Scientist: The target is a response regulator from Gammaproteobacteria, possibly just one domain: MRILIAEDNDDKATALCCFIKDNFEHVLIEHAKALNTAFHKIKNHSYDLILLDMTMPSFENFDNSDIDVTLKTLAGKDLINKLAYRKILTPVIIVTAFELFGRNDNIEHINSIASELKTIHPDIVKGCVIFDVQSNNWKAALLKEINRVRYD

The starting minibinder is: SDEEGLYRFYVELLLENYSPLLERIIREGKSEEFLRMMRRQLDPEDFRVFERVFREFEREYLRERRRRQ

Predicted starting complex, target first:
């Protein structure tokens, strides 16, 4: 099973990687920290599953430049829309934390966006899990969603 | 590949999130450096569209600056 983790937070990506290795055998795990890097990998490789954060940069910073392009955005939404446009139906589970983005601090707003994407793109967005670093509740939820994708 | 859909994708992405950064890049005279770096990061098809969107934004920004003088 080949899984892509699209997430710019290294601690969260490590936690997801460890979770996958603890619960599944024969898994190849790859990591992307920006929308464009994630899309490039998806376009050039066959993944069984994408674990996608709603907020990350669209682009990575450049070597030997003082131009900073790593603005955090709703790039997870943009990635899903780009996959849908290109008819790339790789299963996506949204894994979102209690985090702030845009002008809206409300976790209900993030969940509303994720629910809308699941409704609009049901062939791509298969689930949404809230990642809480202070508990292990996300592990049981994520295990359930991954098994649903595998056996569906 | 449908270039029109990719164009709309980059218009939405850049105008919703990156306008202040693009304005600063243009104001500081760094447009060519930025595009050169983006050419290295993006697939050729994406870069062609990205460059088109950037140049349209740049033209509009410079036109608006001249109106204020």
């Amino acid at each position: 099973m080949r899984i892509l983790i699209a997430e710019d937070n290294d601690d969260k990506a490590t936690a997801l990687c460890c979770f996958i290795k603890d619960n599944f055998e024969h898994v190849l795990i790859e990591h992307a920290k920006a929308l464009n890097t994630a899309f490039h990998k998806i376009k050039n490789h066959s993944y069984d599953l994408i674990l996608l954060d709603m907020t990350m940069p669209s682009f990575e910073n450049f070597d030997n430049s003082d131009i900073d392009v790593t603005l955090k955005t709703l790039a997870g939404k943009d990635l899903i829309n780009k996959l849908a446009y290109r008819k790339i139906l790789t299963p996506v589970i949204i894994v979102t934390a209690f985090e702030l983005f845009g002008r809206n601090d409300n976790i209900e707003h993030i969940n509303s966006i994720a629910s809308e994407l699941k409704t609009i793109h049901p062939d791509i967005v298969k689930g949404c899990v809230i990642f809480d670093v202070q508990s292990n509740n996300w592990k049981a939820a994520l295990l359930k969603e991954i098994n649903r994708v595998r056996y569906d | 590949s449908d270039e029109e859909g990719l164009y709309r994708f980059y218009v939405e992405l850049l105008l919703e999130n990156y306008s202040p950064l693009l304005e600063r890049i243009i104001r500081e005279g760094k447009s060519e450096e930025f595009l050169r770096m983006m050419r290295r990061q993006l697939d050729p098809e994406d870069f062609r569209v990205f460059e088109r969107v950037f140049r349209e934004f740049e033209r509009e920004y410079l036109r608006e600056r001249r109106r204020r003088q």

Where do they meet?

Colleague: At a target loop bearing Phe59, Phe62, Ile67 and Val69, and at nearby helices bearing His40, Lys43, Lys82, Tyr85 and Arg86. All structures and binding changes here are computed, not measured. Each mutant is compared with the reference, the best binder so far.

Scientist: What does Y18H do? The binder's Tyr18 hydrogen-bonds to the target's Ser58 backbone and contacts Ser58, Phe59, Leu71 and Thr73.

Colleague: Predicted binding is far weaker, with no reliable pose. Histidine is probably too short to make that bond while filling the space.

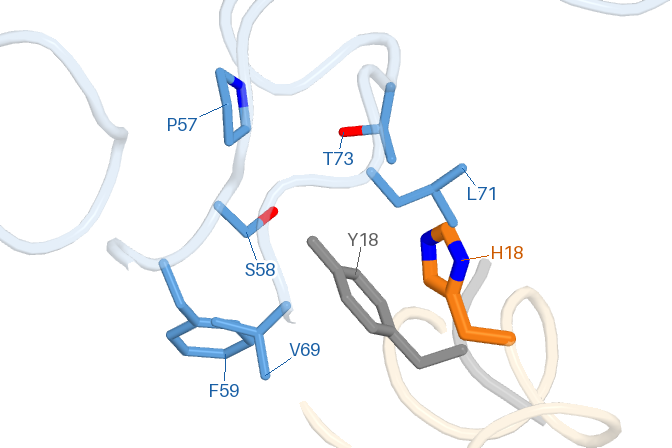
Y18H on the reference pose near Ser58, Phe59, Leu71 and Thr73, with the old side chain gray, the new orange and target residues blue. In every panel, a dashed line is a polar contact in that particular model; the discussion ignores those that don't recur across predictions.

Scientist: And D2S with F34Y? Asp2 makes a backbone hydrogen bond to the target's Tyr85, and Phe34 lies against its Ile67 and Val69.

Colleague: The pair gives far weaker predicted binding and an uncertain placement. A hydroxyl may suit that greasy patch poorly, but neither mutation is isolated.

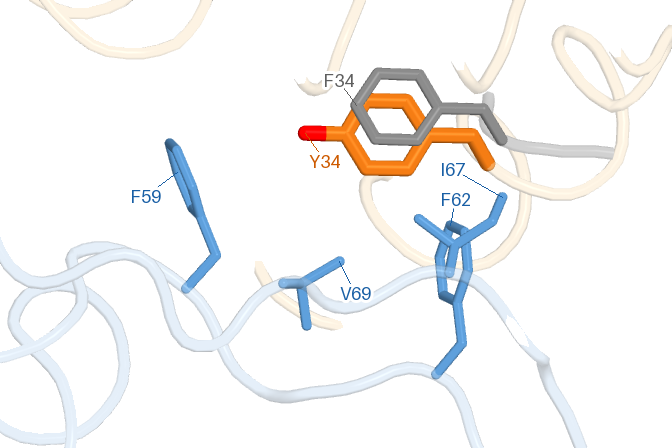
F34Y beside target Phe59, Phe62, Ile67 and Val69.

Scientist: What about D2E with M37I? Besides Asp2, that changes Met37, which touches the target's Phe62.

Colleague: Binding is predicted to weaken. Without a dependable pose, contacts cannot show which mutation is responsible.

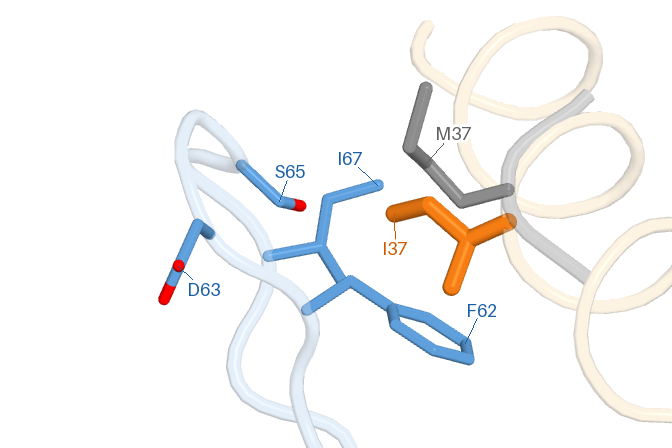
M37I near target Phe62 and Ile67.

Scientist: Ile25, in the first helix, meets the target's Ile67. How does I25V fare?

Colleague: Predicted binding is about the same. Valine only grazes Ile67, but the binder's Met37 now reaches Ile67 and Val69, perhaps compensating. Ile25 stays.

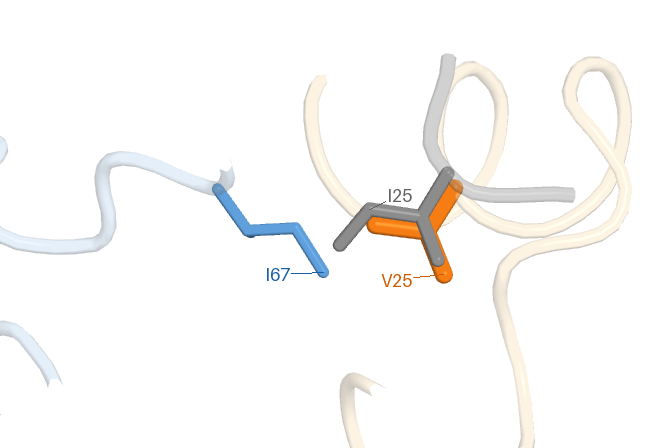
I25V beside target Ile67.

Scientist: And M37L, at the second helix's contact with target Phe62?

Colleague: Predicted binding is stronger, making this the reference. Leucine keeps that contact and, being less flexible, may cost less to hold in place.

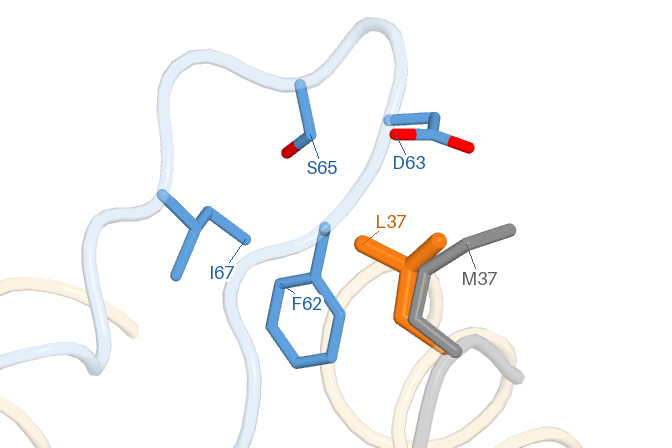
M37L near target Phe62 and Ile67.

Scientist: Phe34 now rests on the target's Phe62 and Ile67. What happens with F34I?

Colleague: It weakens predicted binding. Isoleucine touches both, so lost partners are not the explanation; the broad ring may simply fit better.

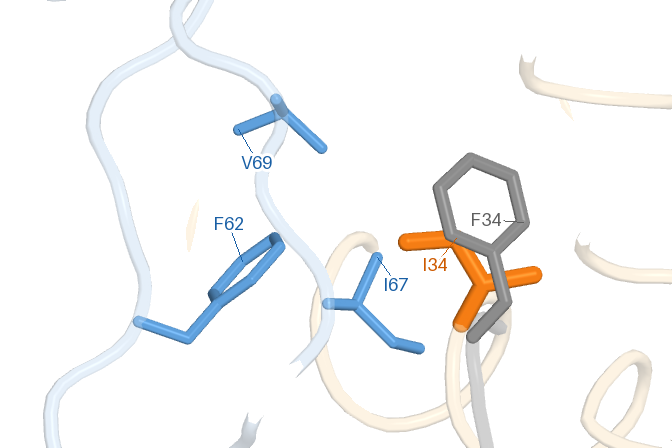
F34I among target Phe62, Ile67 and Val69.

Scientist: How about L13S? Leu13 sits against the target's Ser58, Phe59 and Asp78.

Colleague: Much weaker binding is predicted. Serine just brushes Asp78, probably leaving a gap where leucine covered the target.

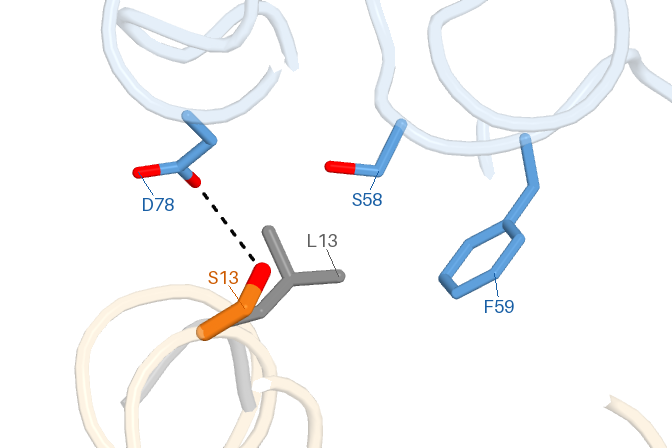
L13S with target Ser58, Phe59 and Asp78.

Scientist: Gly5 scarcely reaches the target's Tyr85. What does G5E give?

Colleague: Stronger predicted binding, and a new reference. Glutamate lies against Tyr85 and may also steady the first helix, since it favors helices more than glycine does.

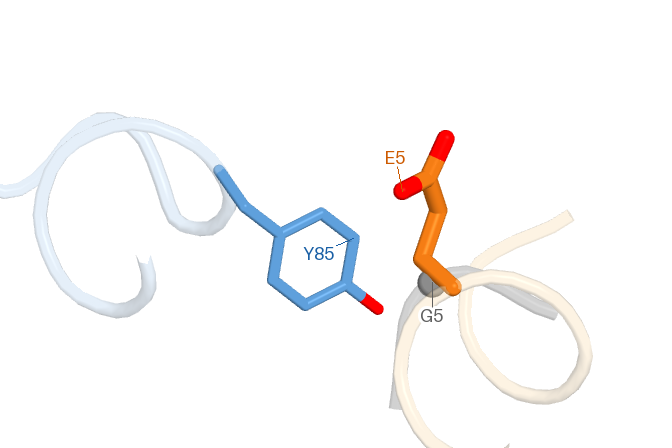
G5E beside target Tyr85.

Scientist: And L21N, where Leu21 contacts the target's Val69?

Colleague: Predicted binding becomes far weaker. Asparagine hydrogen-bonds to the target's Asp68 backbone, while the binder's Tyr18 loses a bond to Ser58 and shifts toward Val69. New polar contacts apparently cannot replace the hydrophobic fit.

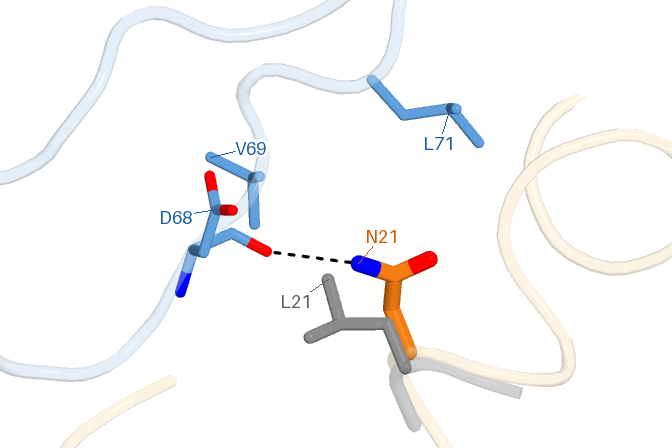
L21N near target Asp68, Val69 and Leu71.

Scientist: Consider E33A with D43S. Glu33 hydrogen-bonds to the target's Ser65 and touches Ile67, close to the like-charged Asp66. Asp43, in a binder loop, bonds to target His40 and Lys43.

Colleague: Together they make predicted binding much weaker. Alanine hardly reaches Ile67, and serine has no lasting partner. Two hydrogen bonds and a salt bridge vanish, though each mutation's share is unknown.

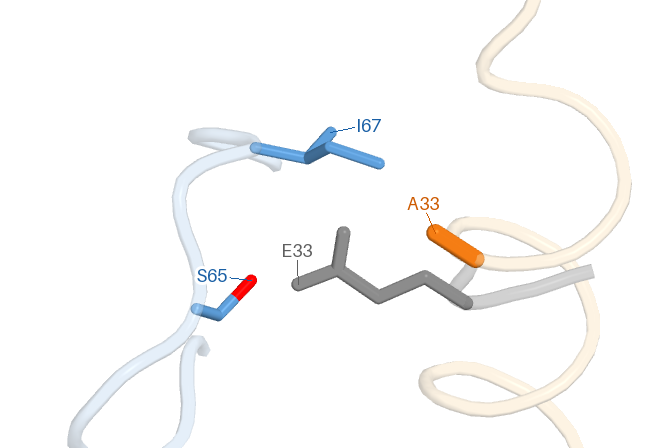
E33A near target Ser65 and Ile67.

Scientist: What of F9R with M38L? Phe9 contacts the target's Leu35, Asp78 and Lys82, and Met38 its Phe59 and Phe62.

Colleague: Predicted binding is weaker, and the binder docks differently. Arg9 has no stable contact, and Leu38 meets target Leu71. Either mutation could have disturbed the original hydrophobic packing.

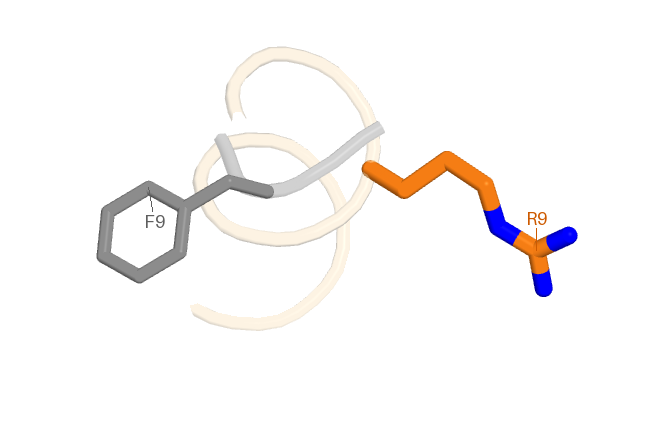
F9R with the old binder laid onto the new pose, and no target residue close enough to draw.

Scientist: Leu6 only skims the target's Lys82 and Tyr85. What does L6D do?

Colleague: The prediction is far weaker binding, with no trustworthy pose. Such light contacts do not explain so large an effect.

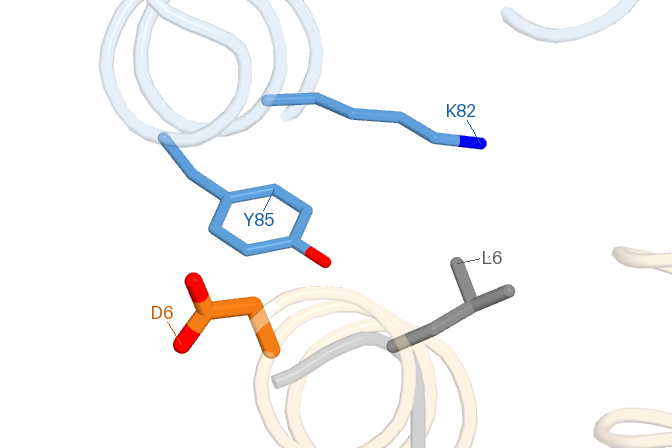
L6D on the reference pose near target Lys82 and Tyr85.

Scientist: And L13F with L37M? Leu13 touches the target's Ser58 and Phe59, and Leu37 its Phe62.

Colleague: Binding is predicted to be far weaker, and the pose is unresolved. The starting design accommodates Met37, so crowding by Phe13 is plausible, though not isolated.

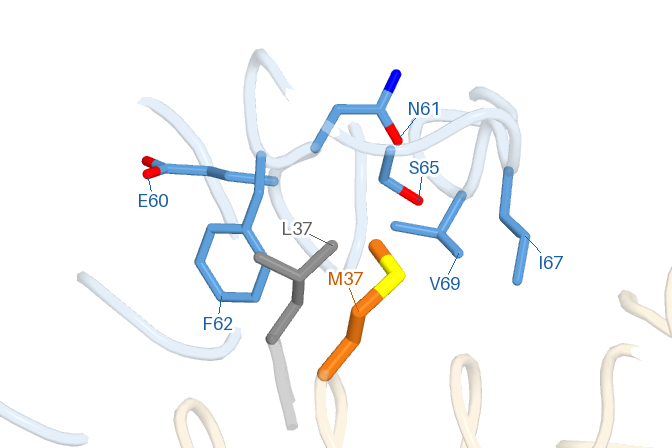
L37M near target Phe62, Ile67 and Val69.

Scientist: How does M38F fare, given Met38's contacts with target Phe59 and Phe62?

Colleague: It greatly weakens predicted binding. The ring keeps both and adds Val69, but the binder's Tyr10 and Leu14 lose Phe59, and Tyr18 loses a bond to Ser58. The extra bulk probably displaces its neighbors.

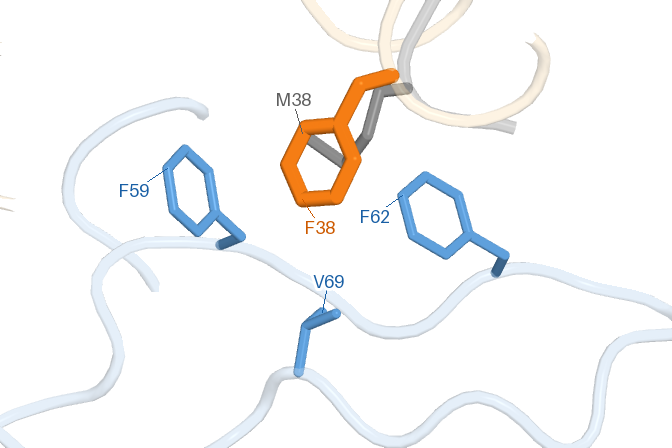
M38F among target Phe59, Phe62 and Val69.

Scientist: What about E33R? Glu33 contacts the target's Ser65 and Ile67, near Asp66.

Colleague: Weaker binding is predicted. Arginine forms a salt bridge with Asp66 but gives up Ser65 and Ile67, which seem to matter more than matching the charge.

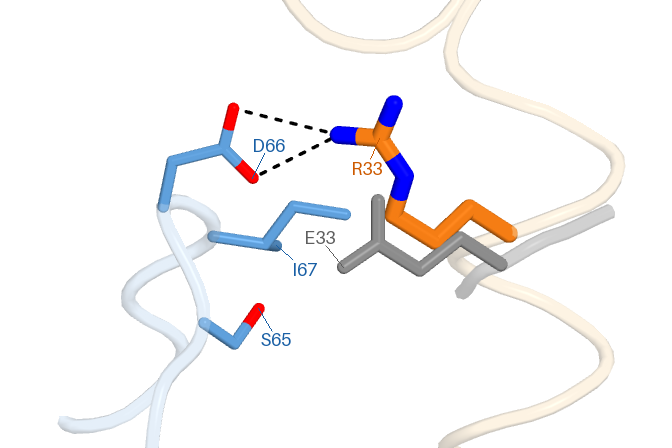
E33R with target Ser65, Asp66 and Ile67.

Scientist: And L6D with Y10W? Leu6 skims the target's Lys82 and Tyr85, while Tyr10 now lies against its Phe59.

Colleague: Predicted binding is stronger, and both mutations enter the reference. Trp10 keeps the Phe59 contact. Asp6 hydrogen-bonds to Tyr85 and forms a salt bridge with target Arg86, as does the binder's Asp46. Since L6D alone does so poorly, tryptophan may secure a pose that lets aspartate reach these partners. Y10W alone is untested.

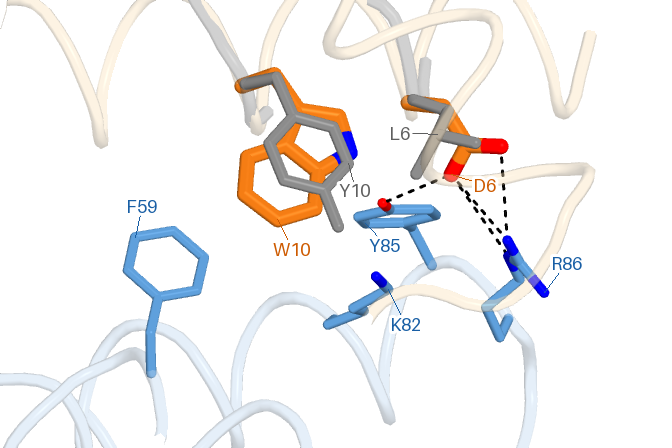
L6D and Y10W with target Phe59, Lys82, Tyr85 and Arg86.

Scientist: What does Y18Q give? Tyr18 bonds to the target's Ser58 through both backbone and side chain, and touches Phe59, Leu71 and Thr73.

Colleague: Far weaker predicted binding, with no convincing pose. As with histidine, hydrogen-bonding ability seems insufficient without tyrosine's reach and large ring.

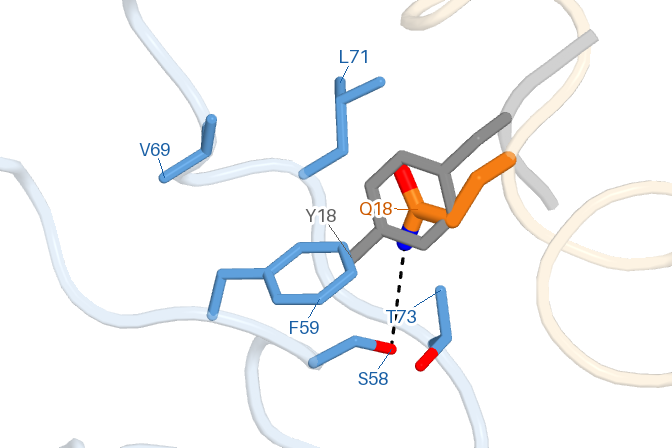
Y18Q on its site near target Ser58, Phe59, Leu71 and Thr73.

Scientist: Which design is best overall?

Colleague: The one carrying G5E, L6D, Y10W and M37L, with a confidently modelled interface and far stronger predicted binding than the start: SDEEEDYRFWVELLLENYSPLLERIIREGKSEEFLRLMRRQLDPEDFRVFERVFREFEREYLRERRRRQ

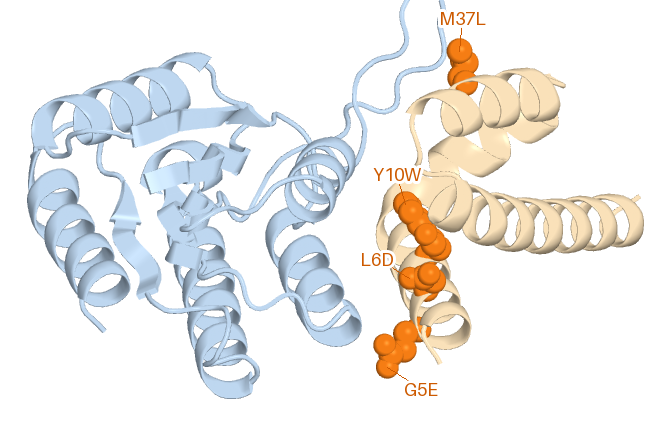
The final complex, with the target pale blue, the binder pale orange and changed side chains as orange spheres.

Scientist: So what does this target want from a binder?

Colleague: The predictions favor closely fitted hydrophobic cover for its loop: Leu13, Leu21, Phe34, Leu37 and Met38 on the binder, with Tyr18 both packing and bonding to target Ser58. Position 25 tolerates isoleucine or valine. Toward the target's Lys82, Tyr85 and Arg86, they favor Glu5, and Asp6 when accompanied by Trp10, with Phe9 and Asp46 retained. The binder's Glu33 and Asp43 supply polar contacts, though Asp43, like Phe9, is never changed alone.

They disfavor replacing Tyr18 with histidine or glutamine, small polar residues at 13 or 21, isoleucine at 34, phenylalanine at 38, arginine at 33, and Asp6 on its own.